# Designing a minibinder for an aryl carrier domain

The target is an aryl carrier domain from Corynebacterium.

Target sequence: MTYQQSIILHFLSDLFDDEVQPGDNFIDLGGNSITALALEEQLAQKGIQVSINEILSEPIGEWGKRDA

Starting minibinder sequence: SKLSKKESDKLRKEINKVLAKFLPVFLKEIRKNLKEVLKENGGNLSPKNIKEFVKSAEKIKKKYRKPFLKELKKLVKKGADEKDIDRAIRIMF

A model of the two together, with the target as the first chain:
């Protein structure tokens, strides 16, 4: 688990008030496109680049790997 | 009376086509709304102004909800899986 991945997982666990795993999907946890756009911006403000398409479609553990 | 795997996969693809039709335009409007909220709050995104953003998006949701659900209803009538339909609605809203 990378340092960035641990930051993302911790942030999401606080957001959903539940333990979030790398295999989880943002939509299945209760997210939607509106909260995904907010999350994209929140992560960008922390220096973490994760696209809206990754948030909506990829398991959380896969976020940020494509455009390193 | 039961749908084959092939027929079910086709209906799942049809659901994704409805999403592909609506989601980009919906996201464009929601992004514009987010940029306005950020400008009003000095460029920072806090839990409070995220809540403001989500709340202010309600007018945009109302604009797209009825036409989006109308398209999905056509697929439900063809036998589309309700779990796949529910997921599509959650992705948008």
């Amino acid at each position: 688990m990378t340092y960035q991945q641990s930051i993302i997982l911790h942030f999401l666990s606080d957001l959903f008030d539940d333990e979030v795993q790398p295999g989880d999907n943002f939509i299945d946890l209760g997210g939607n496109s509106i909260t995904a756009l907010a999350l994209e911006e929140q992560l960008a403000q922390k220096g973490i680049q994760v696209s809206i398409n990754e948030i909506l479609s990829e398991p959380i553990g896969e976020w940020g790997k494509r455009d390193a | 009376s039961k749908l084959s795997k092939k027929e079910s996969d086709k209906l799942r693809k049809e659901i994704n086509k409805v999403l592909a039709k609506f989601l980009p335009v919906f996201l464009k409007e929601i992004r514009k709304n987010l940029k306005e909220v950020l400008k009003e709050n000095g460029g920072n995104l806090s839990p409070k102004n995220i809540k403001e953003f989500v709340k202010s998006a309600e007018k945009i949701k109302k604009k797209y909800r009825k036409p989006f659900l109308k398209e999905l209803k056509k697929l439900v009538k063809k036998g589309a899986d309700e779990k796949d339909i529910d997921r599509a609605i959650r992705i948008m809203f």

All structures and effects on binding described here come from computation, and none from experiment.

## Helix 3 and helix 1

The first design makes the substitution I91F in binder helix 3, where I91 rests on target I27 and hydrogen-bonds through its backbone to target S33. It is predicted to bind more weakly. The ring reaches target L56, but binder R87 and R90 lose polar links to target N25 and D28, suggesting that its bulk disturbs the neighbors. The starting sequence remains the parent, the best design so far, which only an improvement replaces.

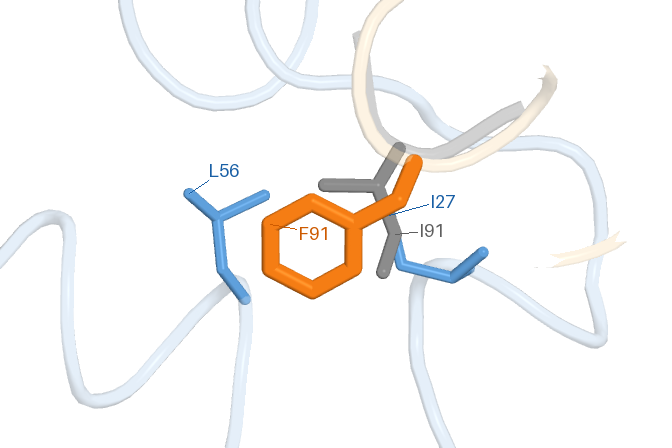
I91F beside target I27 and L56, with the old side chain in gray, the new one in orange and target residues in blue. Throughout, dashed lines are the polar contacts of just the one model drawn; the text counts only contacts that most of the models share.

K10A and E36K change two helix 1 residues that make no lasting contact with the target. The pair is predicted to be harmless and is not kept. Neither replacement engages the target, which probably explains the indifference to charge.

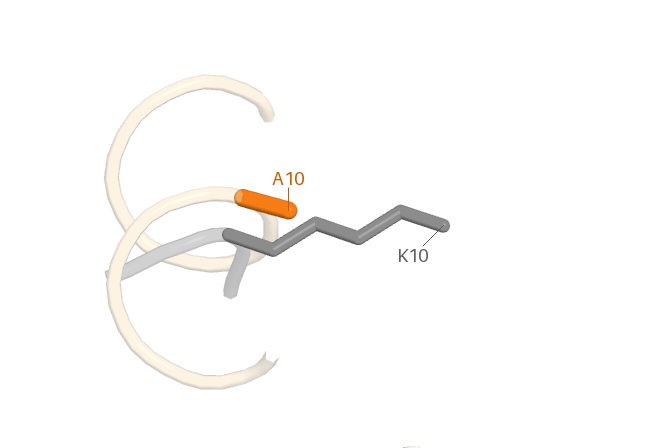
K10A, with no target residue close enough to draw.

Also in helix 1, N33S changes a residue free of the target, and L38A shortens a leucine lying against target E41. This design is much less likely to bind, by the model. Neither new residue makes contact, and binder L45 leaves target A38. Lost packing at position 38 is a plausible cause, though N33S may contribute.

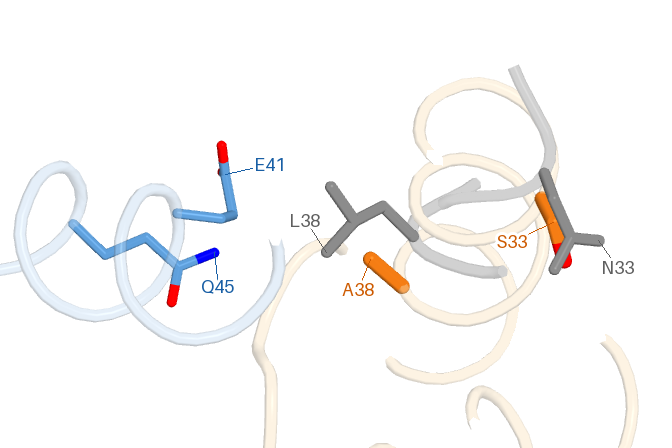
L38A and N33S, with target E41 and Q45.

The next design combines L23M, L27F and L38Q in helix 1. L23 only grazes target S33 and L56, L27 sits against target L37 and I52, and L38 meets target E41. The combination is predicted to weaken binding. The glutamine hydrogen-bonds to E41 and the phenylalanine adds S33, but binder I50 and M92 lose their holds on target Q42 and S33. The larger ring may shift the binder, although no substitution is isolated.

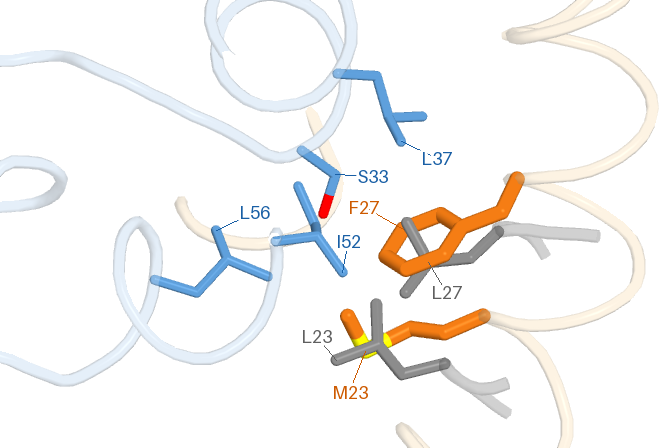
L27F and L23M near target S33, L37, I52 and L56.

## Helix 2 and the preceding loop

K10A returns with V37F in helix 1 and V54A in helix 2. Of the old residues, only V54 approaches the target, brushing I34 and T35. The design is predicted to bind more tightly and becomes the parent. The replacements add no contacts themselves, but binder P47 now meets target F11, and binder L34 reaches target E41, while some contacts elsewhere lapse. A smaller residue at 54 may let helix 2 settle differently, but the credit cannot be divided.

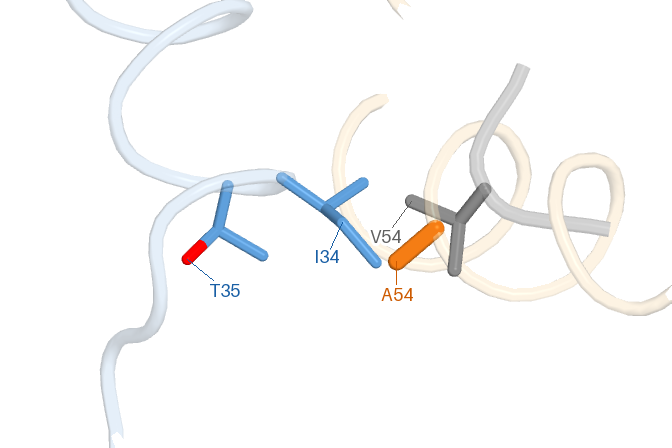
V54A next to target I34 and T35.

R31W, I50P and A54S are tested together. In helix 1, R31 touches target L37 and forms a salt bridge with target E40. In helix 2, I50 nestles among target F11, L15, T35 and A38, while A54 skims target I34 and T35. The model makes binding far less likely. Tryptophan gives up the salt bridge, proline retains only L15, and binder P47 leaves F11 and L15. Stripping this largely hydrophobic patch probably costs a great deal.

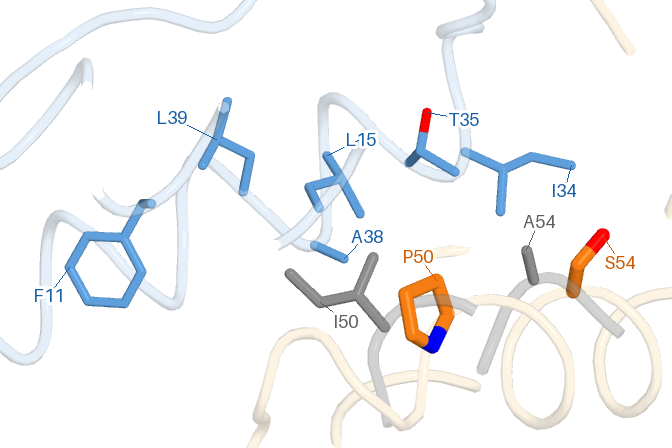
I50P and A54S, with target F11, L15, I34, T35, A38 and L39.

L45A trims a loop leucine spanning target A38, E41 and Q42, while F93Y alters the binder's terminal residue, whose backbone bonds to target N32. The pair is predicted to be harmful. Tyrosine preserves that bond, whereas alanine reaches only Q42, so the shortened loop side chain is the likelier cause.

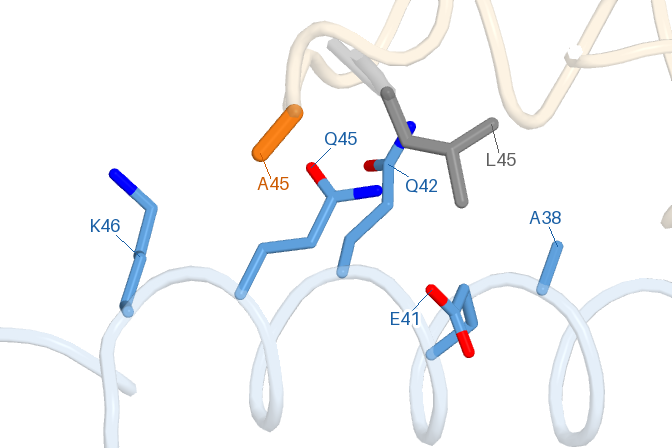
L45A, with target A38, E41, Q42, Q45 and K46.

F26T, G43T and I91L fall in helix 1, the loop and helix 3. F26 covers target I34, the G43 backbone bonds to target Q45, and I91 engages target I27 and S33. Predicted binding weakens. The bond to Q45 survives, but T26 cannot reach I34, and L91 trades I27 for target L56 while losing its backbone-to-backbone bond with S33. Either loss of hydrophobic cover could be responsible.

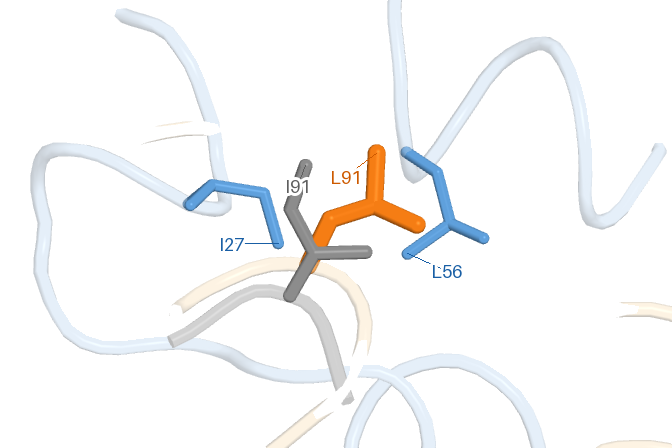
L91, introduced by I91L, with target I27 and L56.

## Around target E41 and I34

L38R alone replaces the helix 1 leucine that lies against target E41. It is predicted to strengthen binding and is carried forward. The arginine forms a salt bridge with E41 and a hydrogen bond with target Q45, and binder R31 switches its salt bridge from target E40 to E41. A long, positive side chain appears to suit this acidic, polar surface better than leucine does.

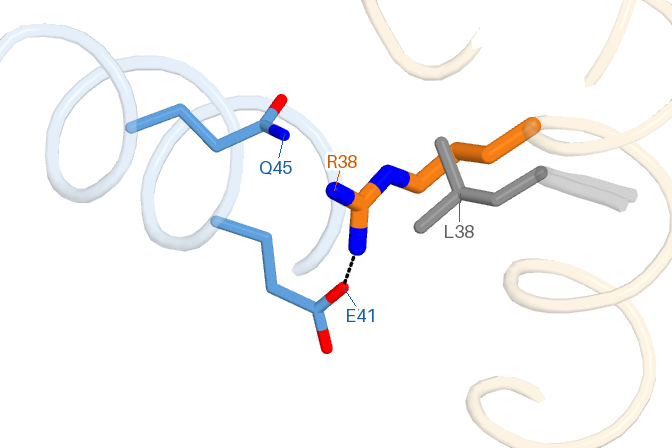
L38R beside target E41 and Q45.

In helix 2, E52K reverses a charge that has no target partner, and A57Q enlarges an alanine touching target I34. The design is more likely to bind, by the model, and both substitutions enter the parent. Q57 still meets I34 and K52 stays clear, so the contacts do not explain the gain. Glutamine might cover I34 more fully, or lysine might favor approach to an acidic target.

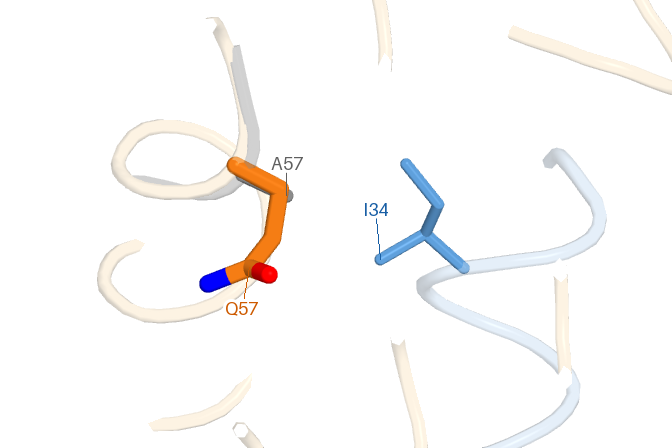
A57Q next to target I34.

F26Y adds a hydroxyl to the helix 1 ring that covers target I34. Predicted binding is essentially unchanged, and the parent keeps phenylalanine. Tyrosine maintains the contact, suggesting that the ring matters and the hydroxyl is simply tolerated.

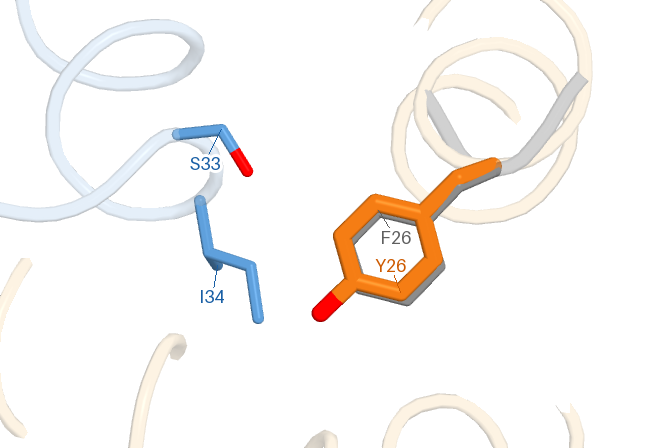
F26Y, with target S33 and I34.

## Along the target helix from S33 to Q45

L23H changes the helix 1 residue at the fringe of target S33 and L56, and M92G changes a helix 3 residue whose backbone bonds to S33. Together they are predicted to be harmful. Histidine gains a hydrogen bond to S33, but the backbone bonds from binder positions 91 and 92 to that serine disappear. Glycine may loosen the helix end, or histidine may compete for the serine.

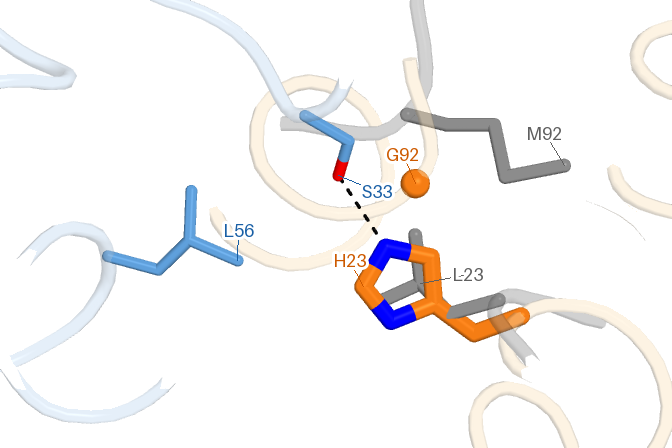
L23H and M92G near target S33 and L56.

L27V and L34E alter two helix 1 leucines. L27 contacts target S33 and L37, and L34 lies across target L37, A38 and E41. This design is predicted to bind far more weakly. The model cannot place the binder reliably, so any explanation is tentative: valine has less reach, and glutamate would bring negative charge onto a hydrophobic surface beside E41.

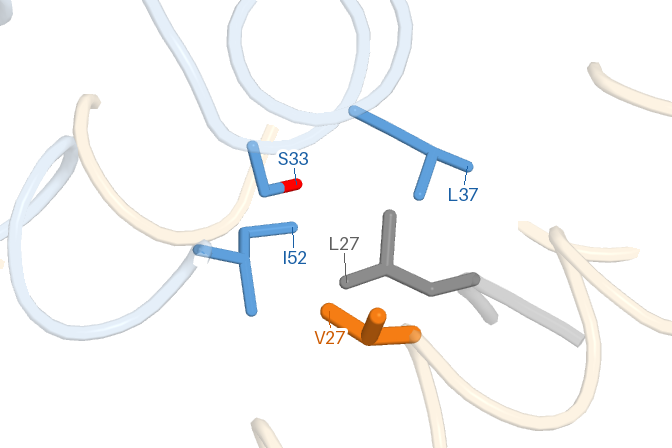
L27V, with target S33, L37 and I52.

R38F replaces the helix 1 arginine bonded to target E41 and Q45, and I50V shortens the helix 2 residue among target F11, L15, T35 and A38. The predicted loss of binding is large. Valine keeps those neighbors, whereas phenylalanine lies against target A38, E41 and Q42 without the polar bonds, and the loop's contacts rearrange. Losing the arginine probably matters most, though valine may also fill its site less well.

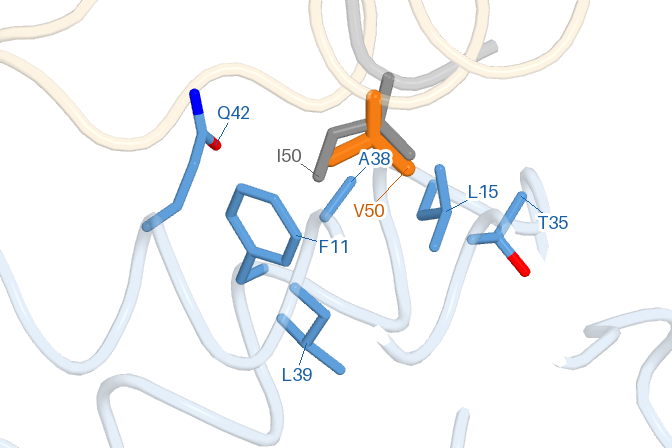
I50V among target F11, L15, T35, A38, L39 and Q42.

K32P puts proline into helix 1 at a position with no target partner. It is predicted to be harmless but brings no gain, so it is left out. The proline also stays off the target. Since proline usually strains a helix, this tolerance deserves caution.

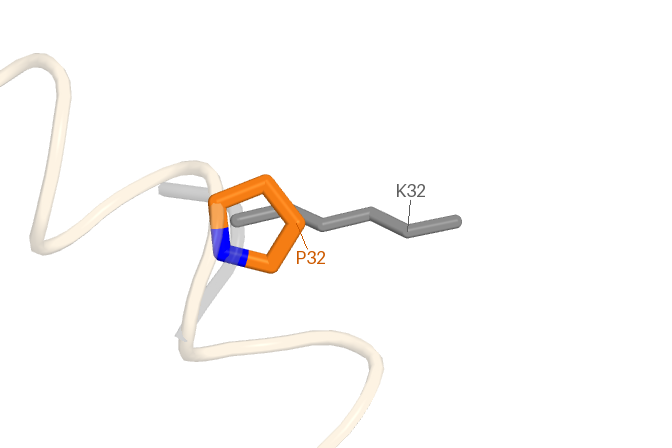
K32P, with no target residue near enough to show.

## The loop, helix 3 and their surroundings

S46W changes a loop serine that just brushes target F11. It comes with R87V in helix 3, where the arginine hydrogen-bonds to target N25, leans on I27 and pairs with D28. The design is less likely to bind, by the model. Tryptophan gains no firmer hold on F11, and valine loses all the arginine's contacts, making R87V the probable cause.

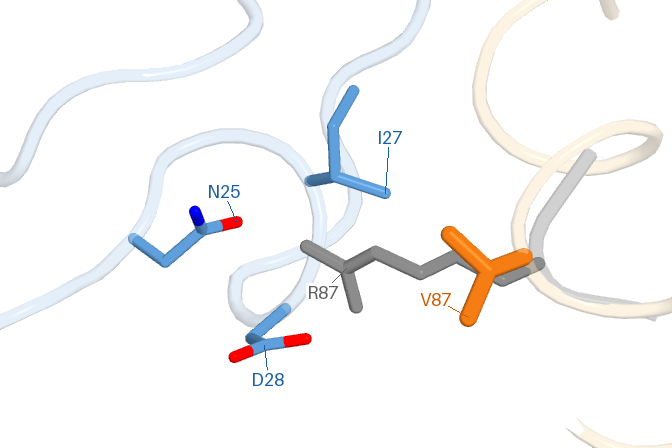
R87V, with target N25, I27 and D28.

L23Y in helix 1 and A54V in helix 2 enlarge residues that only skim the target, at S33 and L56 and at I34 and T35 respectively. They are predicted to weaken binding greatly. Both now press against those neighbors, yet binder L27 leaves target S33 and L37, and binder I50 leaves T35. The added bulk may wedge the surfaces apart, consistent with the earlier gain in the design containing V54A.

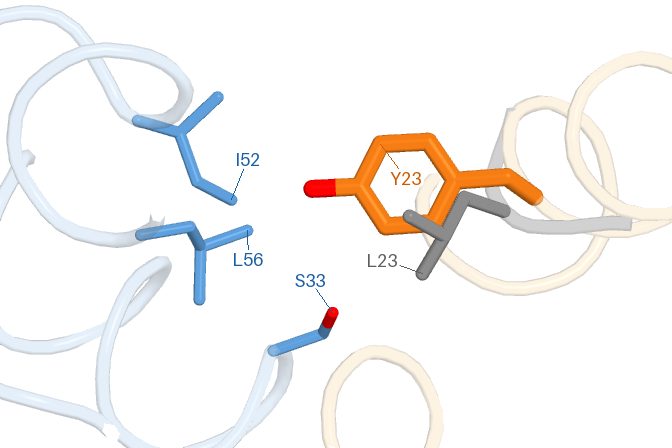
L23Y near target S33, I52 and L56.

R31K changes the helix 1 arginine touching target L37 and paired with E41, while I91P changes the helix 3 residue against target I27, S33 and L56. The pair is predicted to be harmful. Lysine forms no salt bridge, proline loses L56, and binder R87 releases target N25, I27 and D28. Lysine's shorter reach and a distorted helix 3 could both contribute.

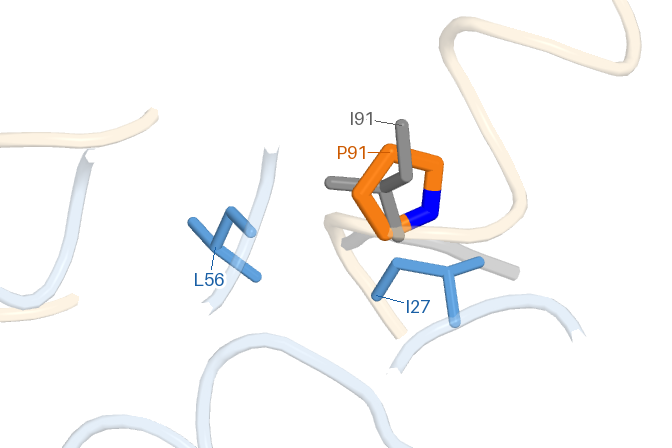
I91P, with target I27 and L56.

L45S replaces the loop leucine that rests on target A38 and Q42 and bonds to Q42 through its backbone. The design is predicted to bind more weakly. Serine keeps only a contact with Q42, and binder R38 and N44 lose hydrogen bonds to target Q45 and Q42. This lone substitution agrees with the design containing L45A: the leucine seems to seat the loop for its neighbors.

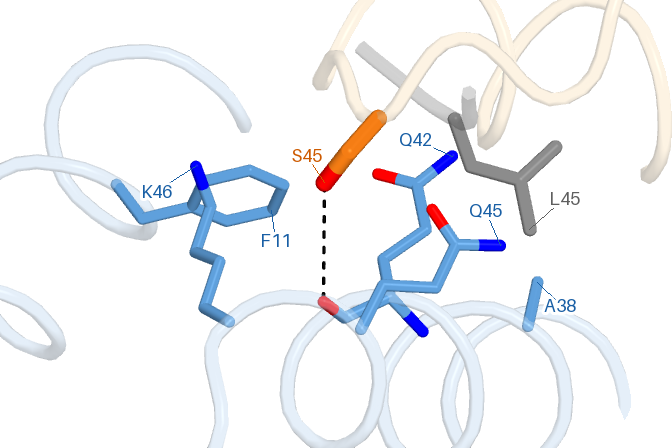
L45S, with target F11, A38, Q42, Q45 and K46.

## What the target wants

The best design carries K10A, V37F, L38R, E52K, V54A and A57Q. It is predicted to bind far more tightly than the starting binder, with a confidently modelled interface.

Final sequence: SKLSKKESDALRKEINKVLAKFLPVFLKEIRKNLKEFRKENGGNLSPKNIKKFAKSQEKIKKKYRKPFLKELKKLVKKGADEKDIDRAIRIMF

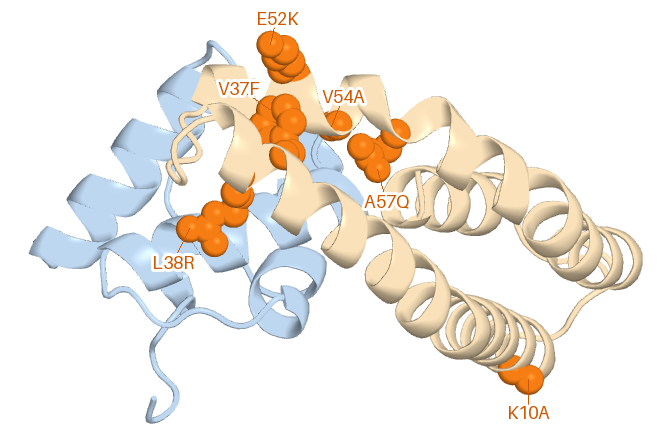
The final complex, with the target in pale blue, the binder in pale orange and side chains that differ from the start as orange spheres.

The predictions favor hydrophobic cover over target I34, L37 and A38, supplied by an aromatic ring at binder position 26 and by binder L27, I30, L34, L45 and F53. Binder P47 and I50 extend this cover to target F11 and L15.

Around that core, the model favors arginines facing acidic residues: binder R31 and R38 at target E41, and binder R87 at target D28. The evidence is cleanest for R38, which was tested alone. Isoleucine is preferred at binder position 91, against target I27, with the backbone of the binder's tail bonded to target N32 and S33.

The predictions argue against added bulk at binder positions 23, 54 and 91, small side chains at 45, negative charge at 34 and removal of those arginines, although most of these lessons come from combined substitutions. New contacts alone are a poor guide, because they often come at the expense of existing ones.